Interviewer: The surface our nanobody covers is a mostly helical face of a Replication initiator A N-terminal domain-containing protein from Bacillota, mixing hydrophobic and charged side chains.

The target sequence is: MDERFSKLSVEAKLLYGLMLDRMGLSRTNGLIDSLNRVYIYFTLDEVMECFHCAREKANKLIAELDARGIGLIETKRQRMGKPNIIYVKDFSSCG

The starting nanobody is: DVQLQASGGGSVQAGGSLRLSCVASQNISSFLAMGWYRQVPGSQRERVALIADDLTNYAGSVEGRFTISRDNAKNSIYLQMNNLKPEDSAVYYCRAYASGSYWGQGTQVTVSS

Computed backbone of the complex, before any changes:
């Protein structure tokens, strides 16, 4: 399990921490889907601002965290131009 | 089972400085990130600073005045707080992101006018 974390860039590690912070805020603000799962908004523009990076780099950071990488987040597209939502998964303990 | 022990809080006049310390029970070099948070009674905890390796992130209200740092050899992170303002008064908590999210006990910072 620790070895999988070693594959994440430093920026991806920090991004995951920021997303976990936002989950706390989402729970308080009632951002909960119809299946009772807490979700967050975290836009590509916000990633670019946090890391002072271009869009391509921000996409790469997201890819490190989602199913293309370690699988710690799940992005769900919304209809009608609404922003994407993100489900943040806790790291499962492995002995 | 990461245990975090925060210390260094106290009372100081506005414009003064304090340095907070947080010692972890495990090797912090394997953590995803660590950080400092603060809470005023009746409010939610808010992020003050995060550190992952040598990369840092600060809340806008503290940028330029606070510096987060880490010392892997001592399994510690620090928060140097300069030019303190009464608005900085809060209980400060350290947090670690490892196999889960872990919190230390708080340390009170009080800044008087």
């Amino acid at each position: 399990m620790d070895e999988r974390f070693s594959k994440l860039s430093v920026e991806a590690k920090l991004l995951y921490g920021l997303m976990l912070d936002r989950m706390g805020l989402s729970r308080t603000n009632g951002l909960i889907d119809s299946l009772n799962r807490v979700y967050i908004y975290f836009t590509l523009d916000e990633v670019m601002e946090c890391f002072h990076c271009a869009r391509e780099k921000a996409n790469k950071l997201i890819a490190e965290l989602d199913a293309r990488g370690i699988g710690l987040i799940e992005t769900k597209r919304q209809r009608m131009g609404k922003p994407n939502i993100i489900y943040v998964k806790d790291f499962s303990s492995c002995g | 089972d990461v245990q975090l022990q925060a210390s260094g809080g106290g009372s100081v006049q506005a414009g003064g400085s304090l340095r907070l310390s947080c010692v972890a029970s495990q090797n912090i070099s394997s953590f995803l990130a660590m950080g400092w948070y603060r809470q005023v009674p009746g409010s939610q905890r808010e992020r003050v600073a995060l550190i992952a390796d040598d990369l840092t992130n600060y809340a806008g209200s503290v940028e330029g005045r606070f510096t987060i740092s880490r010392d892997n050899a001592k399994n510690s992170i620090y928060l140097q707080m300069n030019n303190l303002k009464p608005e900085d008064s809060a209980v400060y908590y350290c947090r670690a992101y490892a196999s889960g999210s872990y919190w230390g006990q708080g340390t009170q910072v009080t800044v008087s006018s």

How do they meet?

Designer: CDR1 lies against target Phe5, Lys13 and Tyr16, CDR2 against target Val10, Leu14 and Leu18, and CDR3 against target Gly17, Leu20 and Asp21. The framework reaches target Asp21 and Thr28. Numbering is sequential along each chain, with no antibody scheme. All structures and outcomes here are computed, so experiments might show something different.

Interviewer: Suppose the first step introduces D53P and L55W. Binder Asp53 touches target Val10, and binder Leu55 rests against target Val10, Glu11, Leu14 and Phe51. What happens to binding?

Designer: It probably weakens, so the starting design remains the parent, the one we build on. The variant has no reliable placement. Proline may distort CDR2, or tryptophan may be too large for the leucine's site.

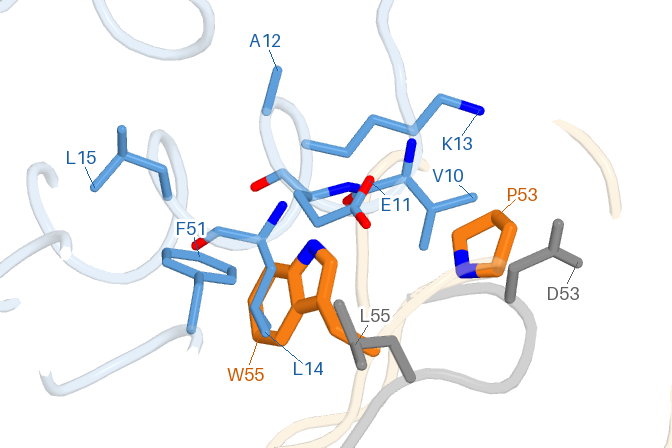
L55W and D53P are laid onto the parent's pose near target Val10, Leu14 and Phe51, with old side chains gray, new ones orange and target residues blue. Only one of the repeated predictions is pictured each time, with dashes for its possible hydrogen bonds; the description keeps to bonds found in a majority of the models.

Interviewer: L55R replaces that same leucine, and S99R a CDR3 serine that grazes target Phe91. Does binding get worse or better?

Designer: Worse, most likely, and the new contacts are uncertain. A charge on the leucine's largely hydrophobic patch could be costly, though either arginine may be responsible.

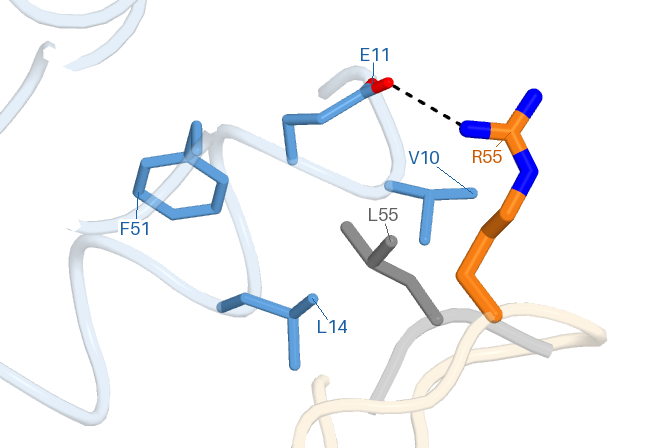
L55R is shown with target Val10, Glu11, Leu14 and Phe51.

Interviewer: Do L32W, D53M and T56Y cost us anything? Binder Leu32 meets target Phe5, Lys13 and Tyr16, while in CDR2, Asp53 touches target Val10 and Thr56 skims target Leu14.

Designer: Yes, predicted binding drops, and no dependable pose emerges. Three larger side chains may crowd the interface, but their effects cannot be separated.

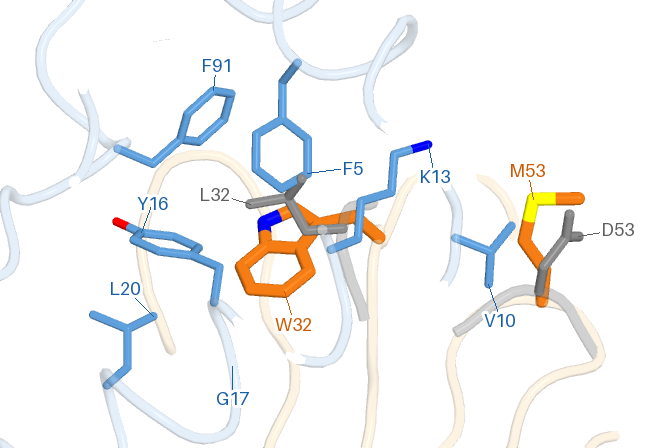
L32W and D53M are shown with target Phe5, Val10, Lys13 and Tyr16.

Interviewer: Is L32R with A98R a gain in affinity? Binder Leu32 has those same three partners, and Ala98 in CDR3 lightly brushes target Phe5 and Phe91.

Designer: No, the pair reduces predicted affinity and leaves the pose unresolved. Binder Arg32 would put a positive charge near target Lys13 and give up hydrophobic packing, which may contribute.

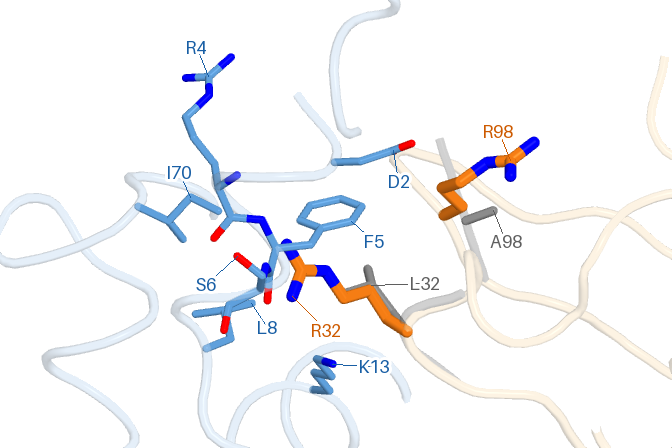
L32R and A98R are laid onto the parent's pose near target Asp2, Phe5 and Lys13.

Interviewer: Ser30 in CDR1 has no lasting contact with the target. Is the S30D version a better binder than the parent?

Designer: No, they are predicted to be on par, and the parent stays. Binder Asp30 finds no steady partner either, which may explain the tolerance. Binder Tyr97 gains a hydrogen bond to the backbone of target Gly17, without evident benefit.

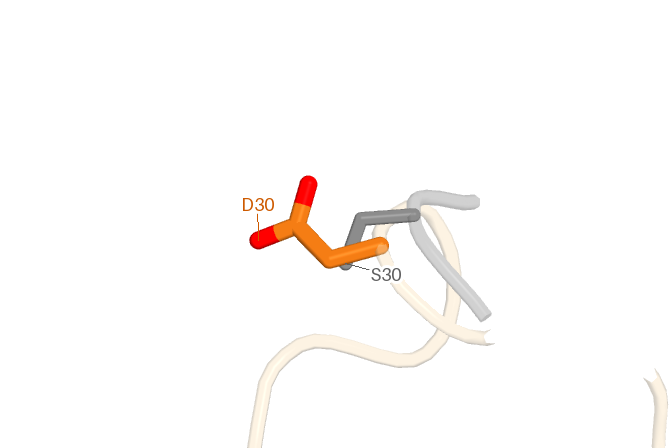
S30D is shown with no target residue near enough to draw.

Interviewer: What happens with L50D, L55I and R95Y? Binder Leu50 covers target Leu14 and Leu18, binder Leu55 occupies its patch around target Phe51, and binder Arg95 forms a salt bridge with target Asp21.

Designer: Binding likely goes down, with no trustworthy pose. Burying aspartate against two leucines is one plausible cause, since the charge would lose its water and gain no partner.

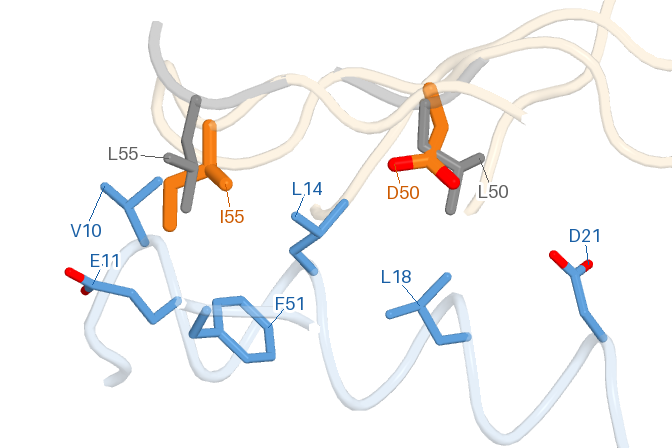
L55I and L50D are laid onto the parent's pose near target Leu14, Leu18 and Phe51.

Interviewer: Suppose we introduce A33V, at a CDR1 alanine with no steady target contact. What would binding do?

Designer: It would likely improve, and this becomes the parent. Binder Val33 only grazes target Lys13 and Gly17, but binder Leu50 now reaches target Gly17, and binder Ala52 target Lys13. Meanwhile binder Tyr37 and Arg95 lose their polar bonds to target Asp21, and binder Tyr97 leaves target Gly17. The extra methyl groups may settle the nanobody into a snugger fit.

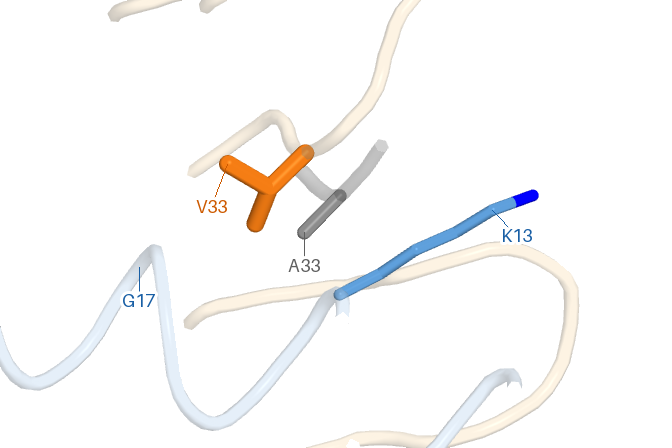
A33V is shown with target Lys13 and Gly17.

Interviewer: Binder Ala98 now just brushes target Phe91. Is binding worse or better with A98S?

Designer: Most likely neither, so we keep alanine. The serine lightly touches target Phe5, and its hydroxyl seems to add little.

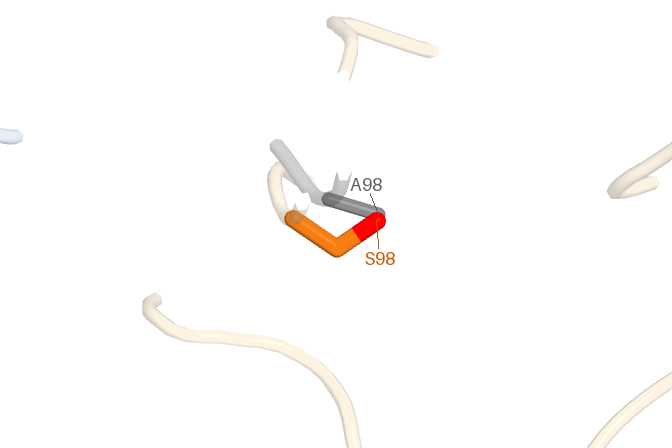
A98S is shown without any target residue in drawing range.

Interviewer: Do A52P and N57V cost us binding? In CDR2, Ala52 lies against target Lys13 and Leu14, and Asn57 against that same leucine.

Designer: Yes, the predicted loss is large, and the variant cannot be placed reliably. Proline restricts the backbone and valine branches close to it, so either might reshape the loop.

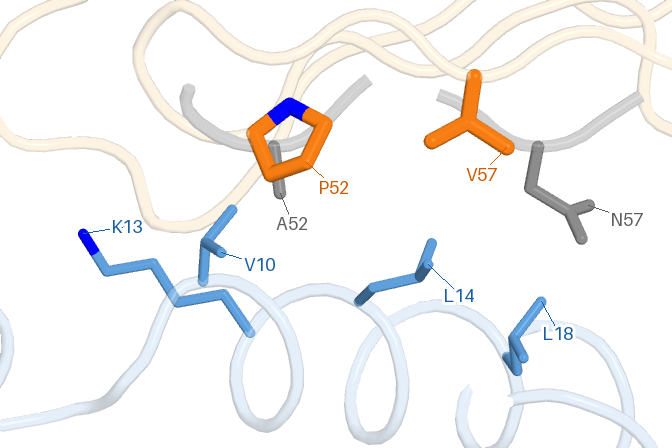
A52P and N57V are shown with target Lys13, Leu14 and Leu18.

Interviewer: Binder Asp53 touches target Val10 and now forms a salt bridge with target Lys13. Binder Tyr97 contacts target Tyr16, Leu20 and Asp90, hydrogen bonding to the last. Do D53R and Y97W raise affinity?

Designer: No, computed affinity falls sharply, with no convincing pose. Reversing the charge beside target Lys13 probably turns attraction into repulsion, and tryptophan may fit poorly too.

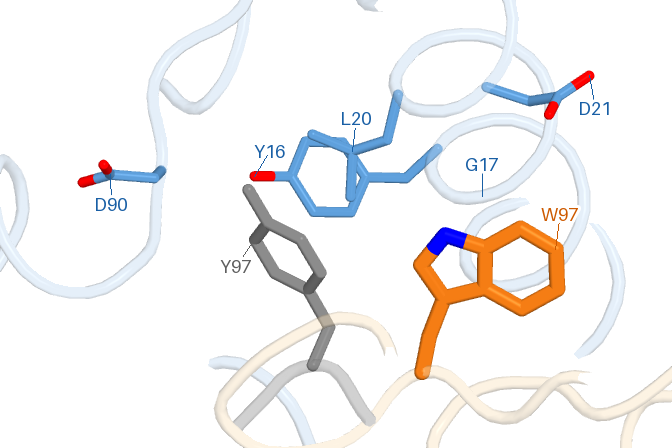
Y97W is shown with target Tyr16, Leu20 and Asp90.

Interviewer: This step combines S30D, L32I and S99T. In the binder, Ser30 skims target Met1 and Phe5, Leu32 meets target Phe5 and Tyr16, and Ser99 makes backbone hydrogen bonds with target Phe91 and Ser92. Does this version beat the parent?

Designer: Yes, it is predicted to bind better, and all three substitutions carry forward. Binder Ile32 keeps both partners and adds target Lys13, binder Thr99 rests on target Phe91 without those backbone bonds, and binder Asp30 stays marginal. Better packing by the branched side chains is plausible, but neither is tested alone.

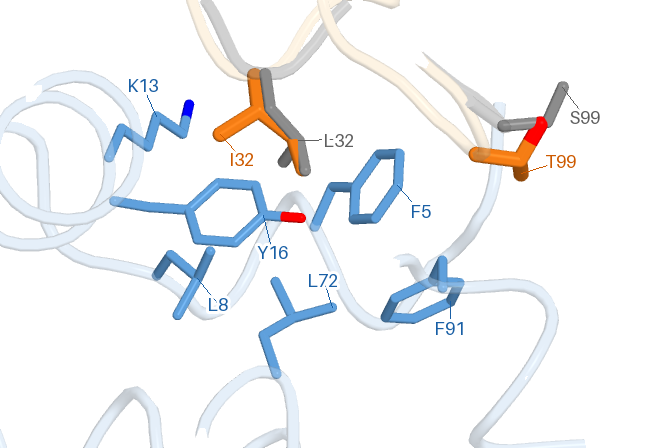
L32I and S99T are shown with target Phe5, Lys13, Tyr16 and Phe91.

Interviewer: Binder Tyr97 now leans on target Leu20. What happens to binding with Y97I?

Designer: It likely stays put, and so does the parent. Isoleucine touches target Tyr16 and Leu20, suggesting the aromatic ring is dispensable. Binder Tyr37 and Arg95 regain their bonds to target Asp21, while binder Ala52 loses target Lys13.

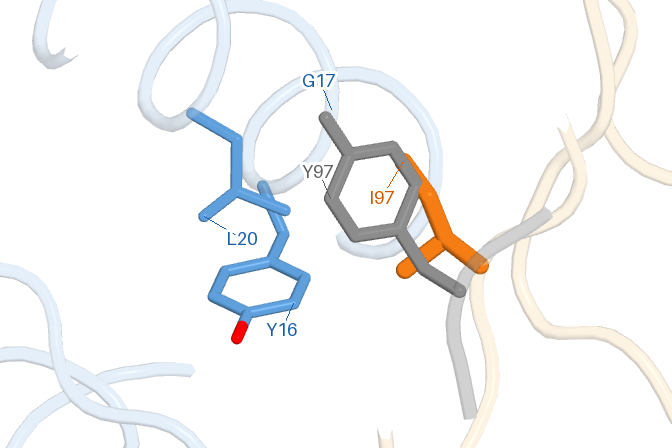
Y97I is shown with target Tyr16, Gly17 and Leu20.

Interviewer: Suppose I32D replaces the isoleucine nestled among target Phe5, Lys13 and Tyr16. What would follow?

Designer: Binding would probably weaken greatly, and no clear pose remains. This single substitution suggests the site needs hydrophobic packing, and that a nearby lysine cannot compensate for placing a carboxylate against aromatic rings.

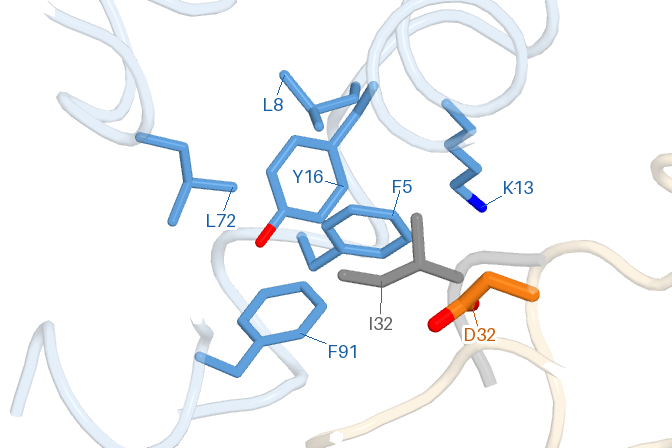
I32D is shown with target Phe5, Lys13, Tyr16 and Phe91.

Interviewer: Is binding worse or better with I32V, Y97R and A98F? Binder Ile32 fills that same site, binder Tyr97 touches target Leu20, and binder Ala98 grazes target Phe5 and Phe91.

Designer: Much worse, most likely. Binder Val32 loses target Tyr16, and binder Leu50 loses target Gly17. Yet binder Arg97 keeps target Leu20 and bonds to target Asp21 and the Gly17 backbone, binder Phe98 reaches target Met1 and Asp2, and binder Tyr37 and Arg95 reconnect with target Asp21. Perhaps the added polar bonds cannot repay the lost packing.

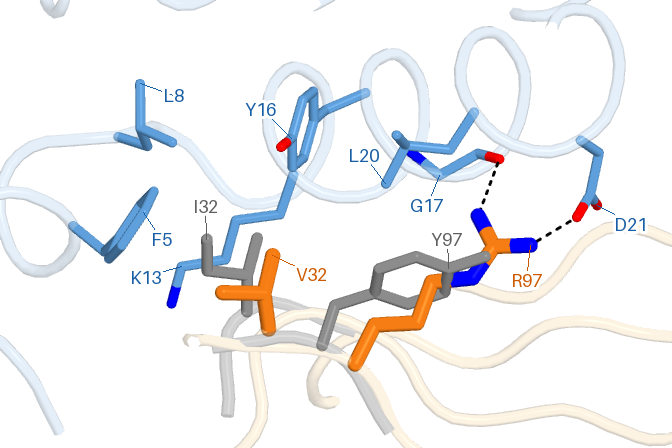
I32V and Y97R are shown with target Phe5, Tyr16, Gly17 and Asp21.

Interviewer: Do R95N and Y97V cost us anything? In CDR3, Arg95 only just reaches target Leu20, while Tyr97 rests against it.

Designer: No, they bring a large predicted gain, giving a new parent. Binder Asn95 has no steady contact, and binder Val97 meets target Tyr16 and Leu20. Isoleucine makes those same contacts without a gain, so contacts alone don't explain this. Smaller side chains may relieve crowding.

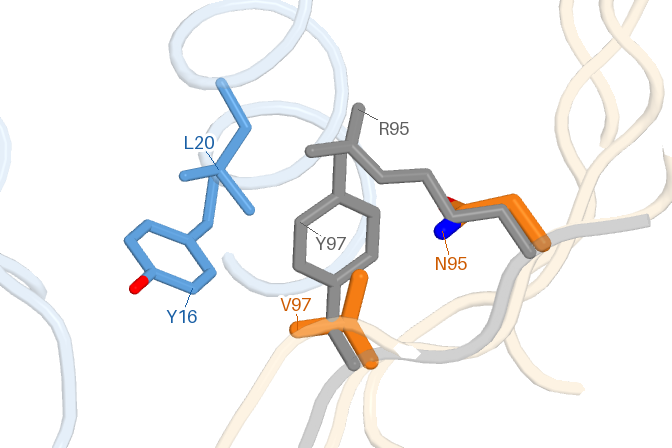
Y97V and R95N are shown with target Tyr16 and Leu20.

Interviewer: Are S29D and A98S a gain in affinity? Binder Ser29 brushes target Met1, and binder Ala98 now sits against target Phe5.

Designer: No, modelled affinity is about unchanged, and neither is kept. Both new residues preserve those contacts, so these positions appear to accept small polar groups.

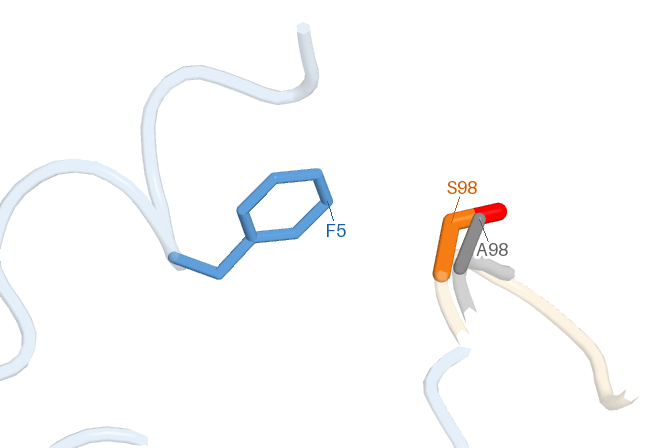
A98S is shown with target Phe5.

Interviewer: Binder Ala52 contacts target Lys13 and Leu14, while binder Asp53 touches target Val10 and pairs with that lysine. Is the version with A52L and D53N better than the parent?

Designer: No, it is predicted to be far poorer, with uncertain placement. Leucine may overfill the alanine's space, and asparagine lacks the charge for the salt bridge. Either could matter.

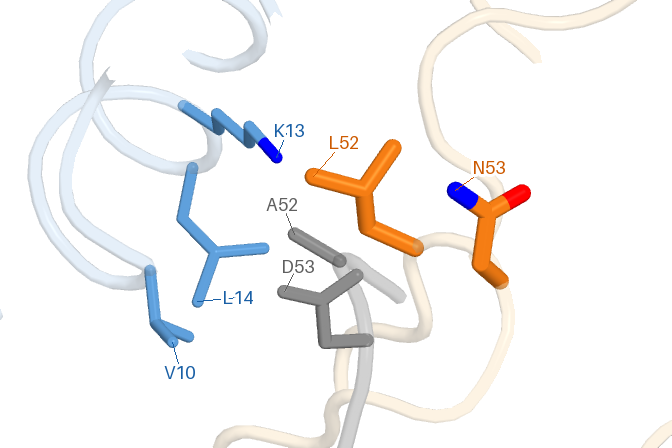
A52L and D53N are shown with target Val10, Lys13 and Leu14.

Interviewer: What happens with D30M and V33K? Binder Asp30 now rests on target Met1, and binder Val33 lightly touches target Lys13, Leu14 and Gly17.

Designer: Binding likely goes down steeply, and the new contacts cannot be assigned. I suspect the long, charged lysine fits badly so near target Lys13, though methionine may contribute.

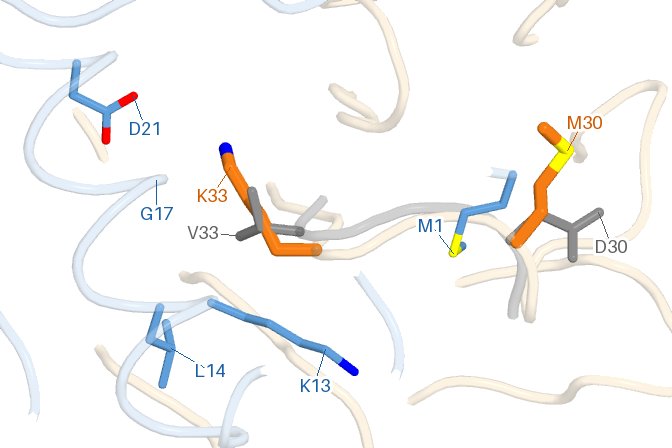
V33K and D30M are shown with target Met1, Lys13, Leu14 and Gly17.

Interviewer: Which design is best overall?

Designer: The one carrying S30D, L32I, A33V, R95N, Y97V and S99T. It is predicted to bind far better than the start, with a confidently modelled interface.

Its sequence is: DVQLQASGGGSVQAGGSLRLSCVASQNISDFIVMGWYRQVPGSQRERVALIADDLTNYAGSVEGRFTISRDNAKNSIYLQMNNLKPEDSAVYYCNAVATGSYWGQGTQVTVSS

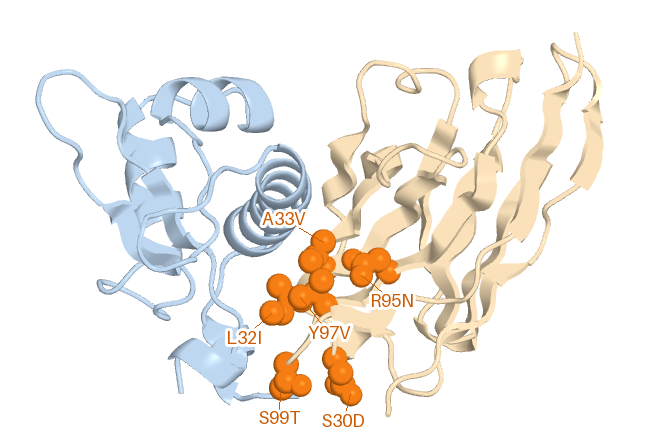
The whole final complex shows the target in pale blue and the binder in pale orange, with side chains that differ from the start as orange spheres.

Interviewer: What does this target want from a binder?

Designer: The predictions favor moderately sized hydrophobic side chains along its helical face. Binder Ile32 covers target Phe5, Lys13, Tyr16 and Phe91, binder Leu50 and Leu55 flank target Leu14, and binder Val97 meets target Tyr16 and Leu20. They also favor binder Val33, a small Ala52, and Asn95 in combination with Val97. Around this packing, binder Asp53 pairs with target Lys13, framework Arg47 and Tyr37 meet target Asp21, and framework Gln44 hydrogen bonds to target Thr28.

The clearest thing to avoid is aspartate at binder position 32. Less certainly, because the substitutions come in combinations, the predictions disfavor charges at binder positions 33, 50 and 55, proline in CDR2, extra bulk at 52, and losing the negative charge at 53.